The target is a bacterial protein annotated as pancreas/duodenum homeobox protein 1: MQAPDTNTFAALFERETLDRIFPADRADRFFEALLGDPEEGAYDIRLRYNSFQNGQLLFDLELHQRPKKCLACNLTYGLPTVFARHPIINVQEVVDQIGRLLEGRGHCKGWTLGATQERSRKLHIVPLIIDWEA

The starting design is an 85-residue minibinder: SPEEERRRIEFFALYVAMMLSYDFARMPGPVKERAKRFFREVARRAGSERLRRGVERIVEELERVGAEGAARLAREFLELVREAQ

Predicted complex (target, then binder):
Amino acid sequence: MQAPDTNTFAALFERETLDRIFPADRADRFFEALLGDPEEGAYDIRLRYNSFQNGQLLFDLELHQRPKKCLACNLTYGLPTVFARHPIINVQEVVDQIGRLLEGRGHCKGWTLGATQERSRKLHIVPLIIDWEA
Amino acid sequence: SPEEERRRIEFFALYVAMMLSYDFARMPGPVKERAKRFFREVARRAGSERLRRGVERIVEELERVGAEGAARLAREFLELVREAQ
Repeated sequence: MQAPDTNTFAALFERETLDRIFPADRADRFFEALLGDPEEGAYDIRLRYNSFQNGQLLFDLELHQRPKKCLACNLTYGLPTVFARHPIINVQEVVDQIGRLLEGRGHCKGWTLGATQERSRKLHIVPLIIDWEA
Repeated sequence: SPEEERRRIEFFALYVAMMLSYDFARMPGPVKERAKRFFREVARRAGSERLRRGVERIVEELERVGAEGAARLAREFLELVREAQ
């Protein structure tokens, strides 16, 4: 069997699958814990697949501005440090679920969150970088 | 439980400190005022008079510092929180 490639992983990491791994309600729970009210949150958080390259699975935690909110007015550049440690965001659980989806094709050696990138006024991302060994 | 509340305060403090480190200098005035209230809220939740006094000094100094100063104040804030816990 040939090793998985980007096309193989893209077929496994469809939007519906990733929404089960990182449900939309995590953002509400995060803001409720942080701010006391989920309605105070300025963004939704979605997990999306990016690519596989150089032994790393790359995903994006996408921060989507909510209606009538200001994403740019919020604390997104510090989020990698916060998300990496936060029990509600729970990146380790996300990585574990990805590993189960890929059972038999390798295993996770570790992960990190990259620096926040501003893709637009309404979309910021926090990269999730998973070191993967086939 | 007391351990759960300590962790909630710790994560809220981390969030607020990251606000200082990365975002504060870019904030418009009204947003800066809201951010300062977050610092005060950490002290209120922790119930520490030492932390409350430290927060008021930090909030005052924030008006006079640039980004490097804000990052230093963020580190000071987290140390004060750790000591109060």

The site is a largely nonpolar surface formed by the target's Leu34, Leu35, Leu75, Tyr77, Gly78, Leu79, Thr81 and Val82, with Arg85, His86 and Pro87 at one end. The binder lays its first helix along it, with some help from the second. All structures and binding changes here are computed, and none is measured. Every substitution is in the binder and is compared with the best design so far.

In trial 1, arginine 34 to glutamine is predicted to make the binder less sticky. Arg34, in the second helix, has no stable contact with the target, and the variant cannot be placed reliably. The contacts do not explain the loss.

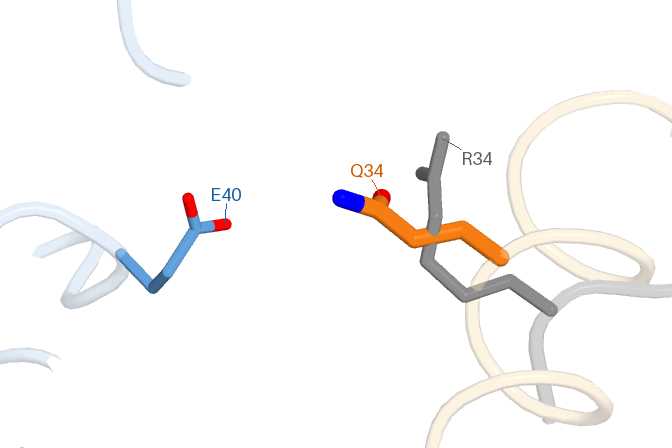
Arginine 34 to glutamine near the target's Glu40, with the old side chain gray, the new one orange and the target blue. The close-ups each come from a single predicted structure, whose polar contacts are dashed; the text goes by what most predictions agree on, which may be fewer bonds.

Trial 2 changes arginine 8 to glutamate, and the computed result is poorer binding. Arg8, early in the first helix, only grazes the target's Ala33, and the variant's placement is uncertain. Reversing the charge may be unfavorable beside the target's acidic Glu32.

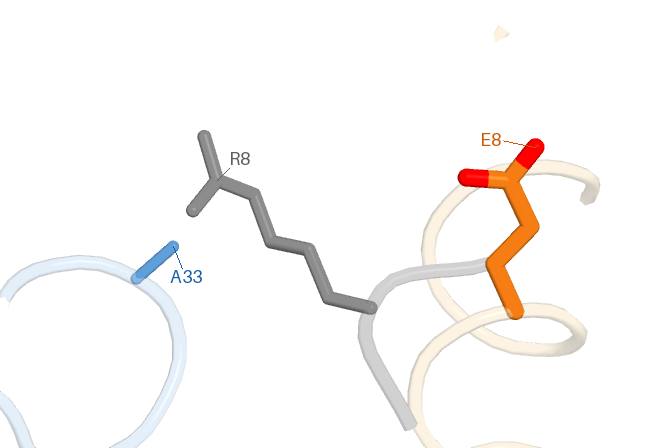
Arginine 8 to glutamate, with the target's Ala33.

Trial 3, phenylalanine 12 to isoleucine, is expected to bind more weakly than the best design so far. The first-helix Phe12 rests on the target's Leu34, while the variant finds no dependable fit. Staying hydrophobic is apparently not enough here.

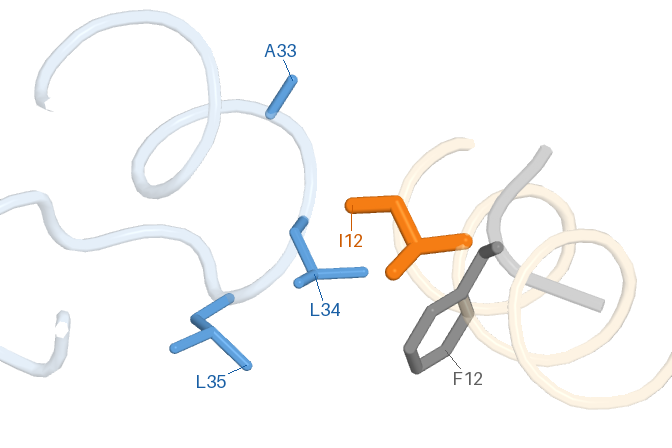
Phenylalanine 12 to isoleucine, with the target's Ala33, Leu34 and Leu35.

For trial 4, arginine 8 to glycine, predicted binding strength shrinks. The light touch on the target's Ala33 gives way to an unresolved interface. Glycine removes the charge and tends to destabilize helices, and either could matter.

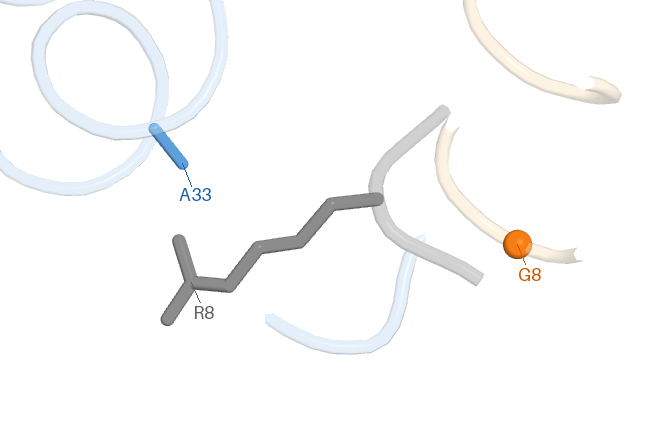
Arginine 8 to glycine, with the target's Ala33.

In trial 5, methionine 27 to tyrosine makes the modelled binder far stickier. Met27, in the loop after the first helix, only brushes the target's Leu75, whereas Tyr27 sits firmly against it. A broad, rigid ring probably covers this leucine better than a flexible chain does. Tyr27 is carried forward.

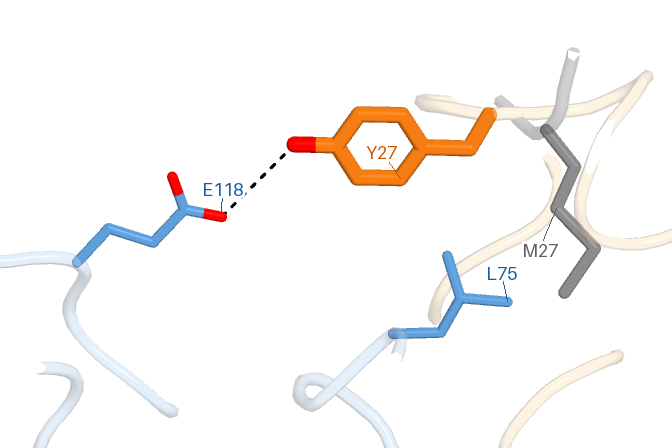
Methionine 27 to tyrosine, with the target's Leu75 and Glu118.

Trial 6 changes methionine 18 to glutamine, and the prediction is much poorer binding. Met18, midway along the first helix, lies across the target's Gly78, Thr81 and Val82. The variant has no trustworthy placement. Glutamine is similar in size, but its amide is probably costly to bury on this patch.

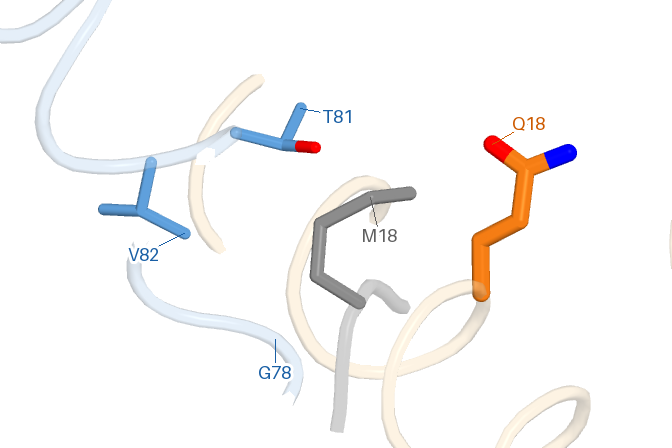
Methionine 18 to glutamine, with the target's Gly78, Thr81 and Val82.

Trial 7, arginine 82 to glutamate, is expected to bind far more weakly. The binder's Arg82 is in the fourth helix and makes no lasting contact with the target, yet the variant's docking becomes uncertain. Overall charge or the binder's fold may be involved, but the contacts offer no explanation.

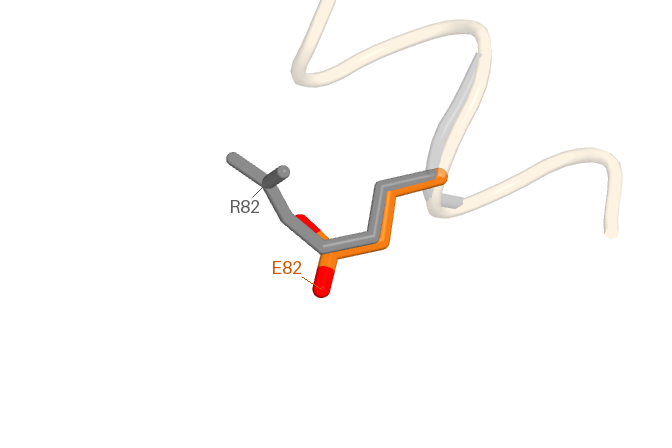
Arginine 82 to glutamate, with no target residue close enough to draw.

For trial 8, arginine 8 to isoleucine, computed binding strength drops sharply. Arg8 again just reaches the target's Ala33, and the variant settles into no clear arrangement. Acidic, minimal and hydrophobic replacements have all fared worse, suggesting that the long, positive side chain itself matters.

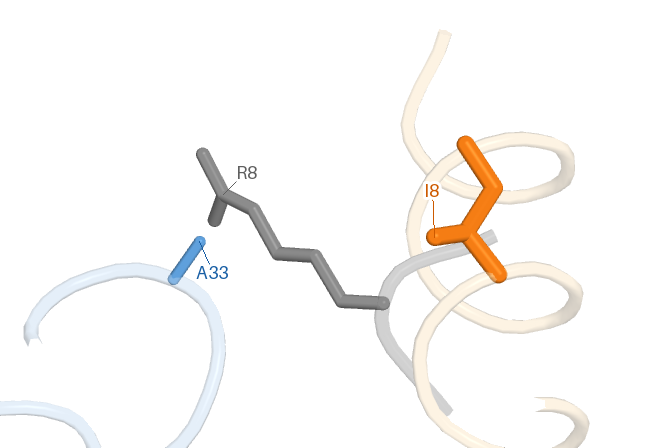
Arginine 8 to isoleucine, with the target's Ala33.

In trial 9, tyrosine 22 to methionine leaves the binder much less sticky in the model. Tyr22, late in the first helix, lies against the target's Tyr77 and Gly78, and the variant's position is in doubt. Glycine leaves backbone exposed, which a flat ring can plausibly cover better than methionine can.

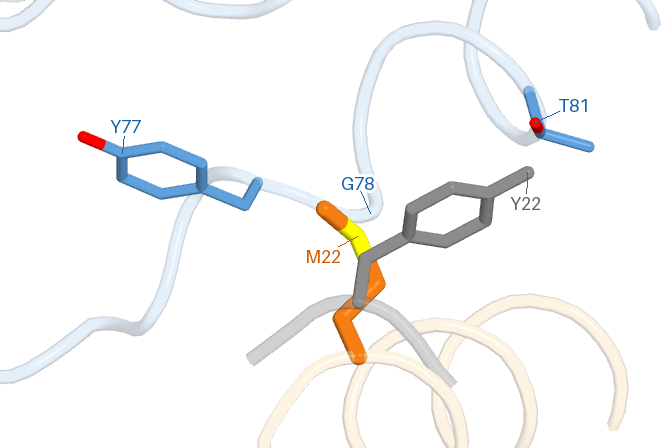
Tyrosine 22 to methionine, with the target's Tyr77, Gly78 and Thr81.

Trial 10 changes leucine 14 to lysine, and the computed result is far poorer binding. The first-helix Leu14 meets the target's Val82, but the variant yields no reliable complex. Lysine likely suffers from bringing a charge to a nonpolar contact, close to the target's positive Arg85.

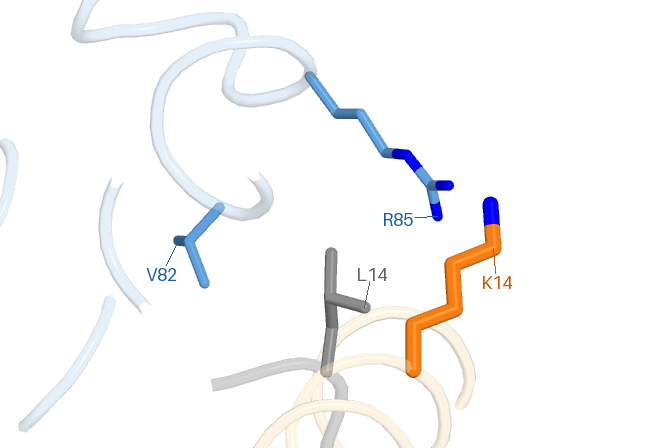
Leucine 14 to lysine, with the target's Val82 and Arg85.

Trial 11, tyrosine 22 to serine, is predicted to bind much more weakly. The ring that covers the target's Tyr77 and Gly78 is gone, and no clear binding mode emerges. Neither a hydroxyl nor methionine's nonpolar chain stands in for tyrosine, which points to the ring as the useful feature.

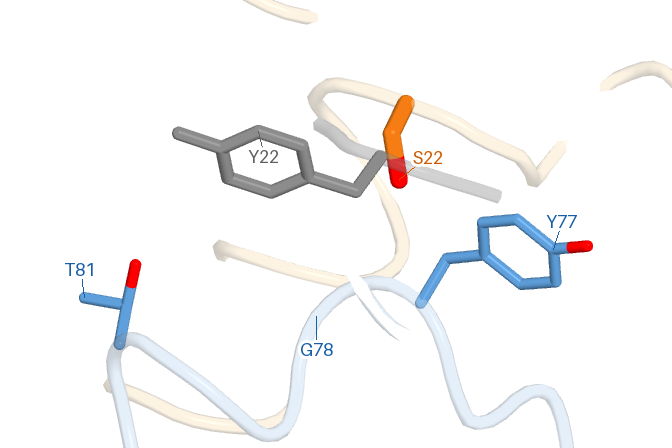
Tyrosine 22 to serine, with the target's Tyr77, Gly78 and Thr81.

For trial 12, valine 31 to leucine, modelled binding strength declines. Both side chains reach from the second helix to the target's Leu75, and the binder's Arg34 even gains a hydrogen bond to the target's Asn74. These contacts do not account for the decline, though leucine may crowd the space.

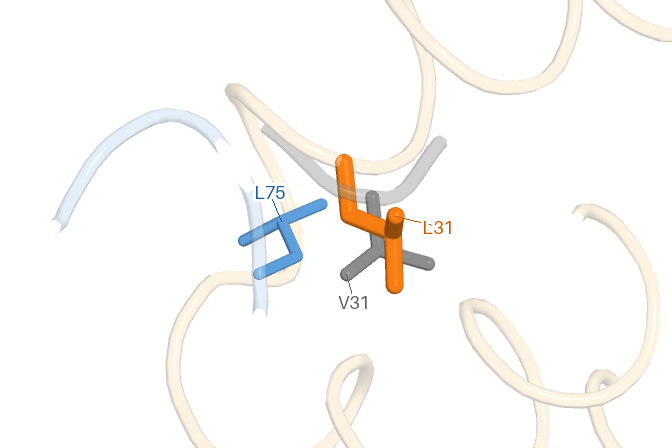
Valine 31 to leucine, with the target's Leu75.

In trial 13, aspartate 23 to serine is predicted to make the binder far less sticky. Asp23, near the end of the first helix, presses against the target's Leu75 and Tyr77 and hydrogen bonds to the backbone of Tyr77 and Gly78. The variant cannot be positioned with confidence. A carboxylate suits the free backbone amides at the start of a target helix, and the shorter, neutral serine probably cannot hold them as well.

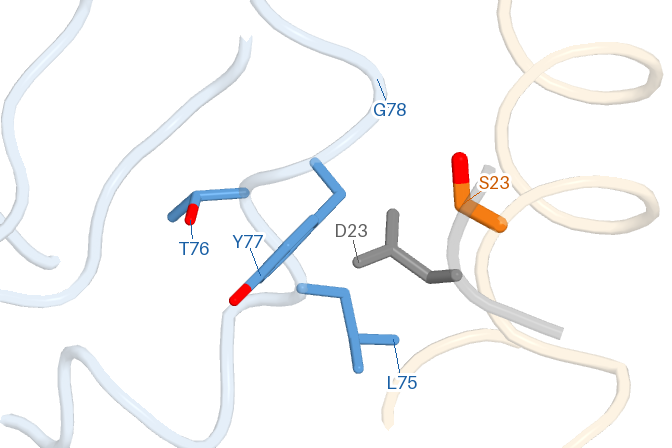
Aspartate 23 to serine, with the target's Leu75, Thr76, Tyr77 and Gly78.

Trial 14 changes phenylalanine 12 to lysine, and the prediction is greatly improved binding. Where Phe12 leans on the target's Leu34, Lys12 hydrogen bonds to that residue's backbone. The position seems to reward a long donor able to reach a carbonyl, something neither phenylalanine nor isoleucine offers. Lys12 is carried forward alongside Tyr27.

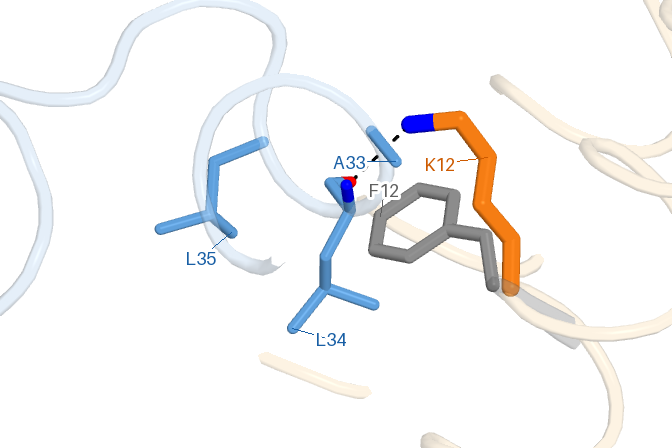
Phenylalanine 12 to lysine, with the target's Ala33, Leu34 and Leu35.

Trial 15, arginine 82 to glutamate with Lys12 now present, is expected to bind far more weakly. As before, the binder's Arg82 stays clear of the target and the variant's placement is unreliable, so any effect is presumably indirect.

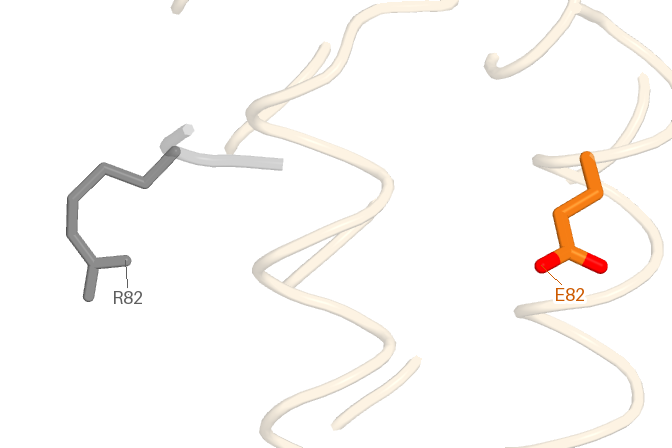
Arginine 82 to glutamate, with no target residue within drawing range.

For trial 16, methionine 18 to glutamine on the Lys12 design, predicted binding strength falls steeply. Met18 still spans the target's Gly78, Thr81 and Val82, and the variant again lacks a dependable fit. The new hydrogen bond elsewhere apparently cannot offset a polar group here.

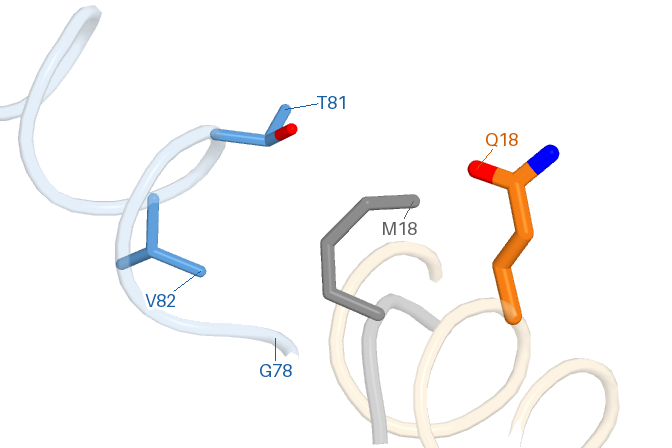
Methionine 18 to glutamine, beside the target's Gly78, Thr81 and Val82.

In trial 17, phenylalanine 38 to tryptophan makes the modelled binder much less sticky. Phe38, in the second helix, nestles against the target's Leu34 and Leu35. Trp38 loses both and only skims Asn74, while the binder's Arg34 loses its contact with the target's Leu75. The larger ring probably does not fit, disturbing its neighbors too.

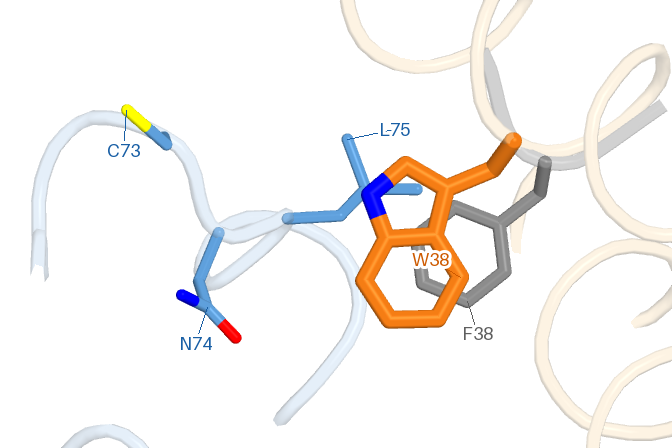
Phenylalanine 38 to tryptophan, with the target's Cys73, Asn74 and Leu75.

Trial 18 changes phenylalanine 38 to leucine, and the computed result is poorer binding. Leu38 no longer meets the target's Leu34 and only brushes Leu35. With larger and smaller replacements both worse, phenylalanine appears well matched to the space.

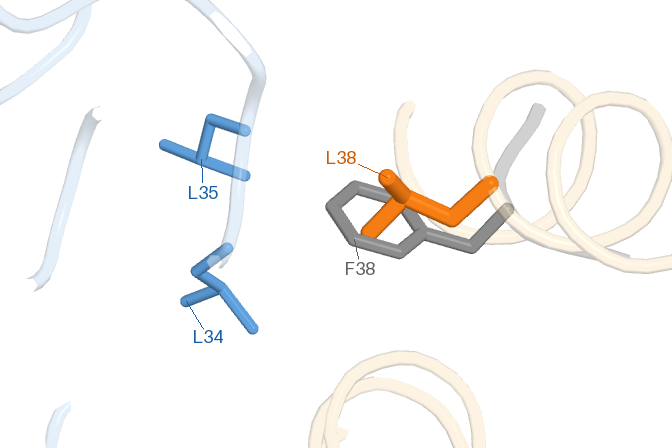
Phenylalanine 38 to leucine, with the target's Leu34 and Leu35.

Trial 19, arginine 7 to lysine, is expected to bind about as well as the best design so far. Arg7, early in the first helix, grazes the target's Pro87, and Lys7 makes no persistent contact. The charge is preserved and the lost touch seems to count for little. Arg7 stays.

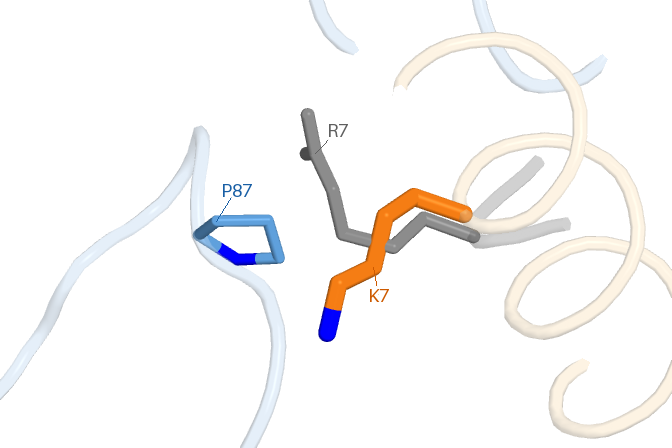
Arginine 7 to lysine, with the target's Pro87.

The best design overall combines methionine 27 to tyrosine with phenylalanine 12 to lysine. It is predicted to bind far better than the start, with a confidently modelled interface: SPEEERRRIEFKALYVAMMLSYDFARYPGPVKERAKRFFREVARRAGSERLRRGVERIVEELERVGAEGAARLAREFLELVREAQ

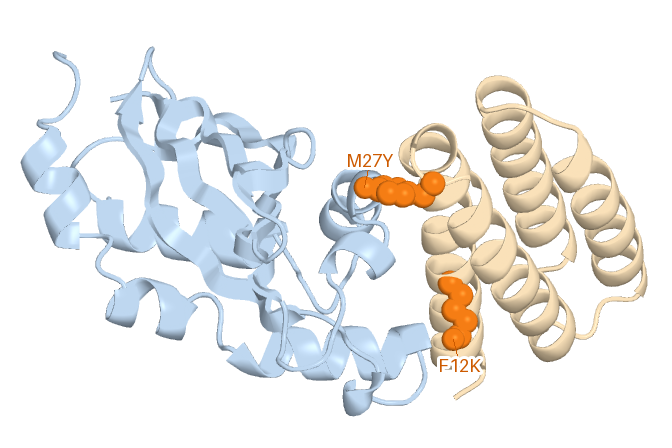
The whole final complex, with the target pale blue, the binder pale orange and the side chains that differ from the start as orange spheres.

For this target, the predictions favor a nonpolar helical face held by polar contacts at its edges. Binder position 14 suits leucine against the target's Val82, position 18 methionine over Gly78, Thr81 and Val82, and position 22 an aromatic ring over Tyr77 and Gly78. The binder's Phe11, Tyr15 and Met19 complete this face but are untested. The target's Leu75 is best served by tyrosine at binder position 27 and compact valine at 31, and its Leu34 and Leu35 by phenylalanine at 38.

Among polar contacts, the predictions favor binder Lys12 for the backbone of the target's Leu34, and binder Asp23 for the backbone of Thr76, Tyr77 and Gly78. In the final model, the binder's Arg8 forms a salt bridge with the target's Glu32, and its Arg34 hydrogen bonds to the backbone of Cys73 while resting on Leu75. The changes to avoid, by these predictions, are polar side chains at binder positions 14 and 18, loss of the ring at 22, a shorter neutral residue at 23, extra bulk at 31, resizing at 38, and loss of the positive charge at 8, 34 or even the distant 82.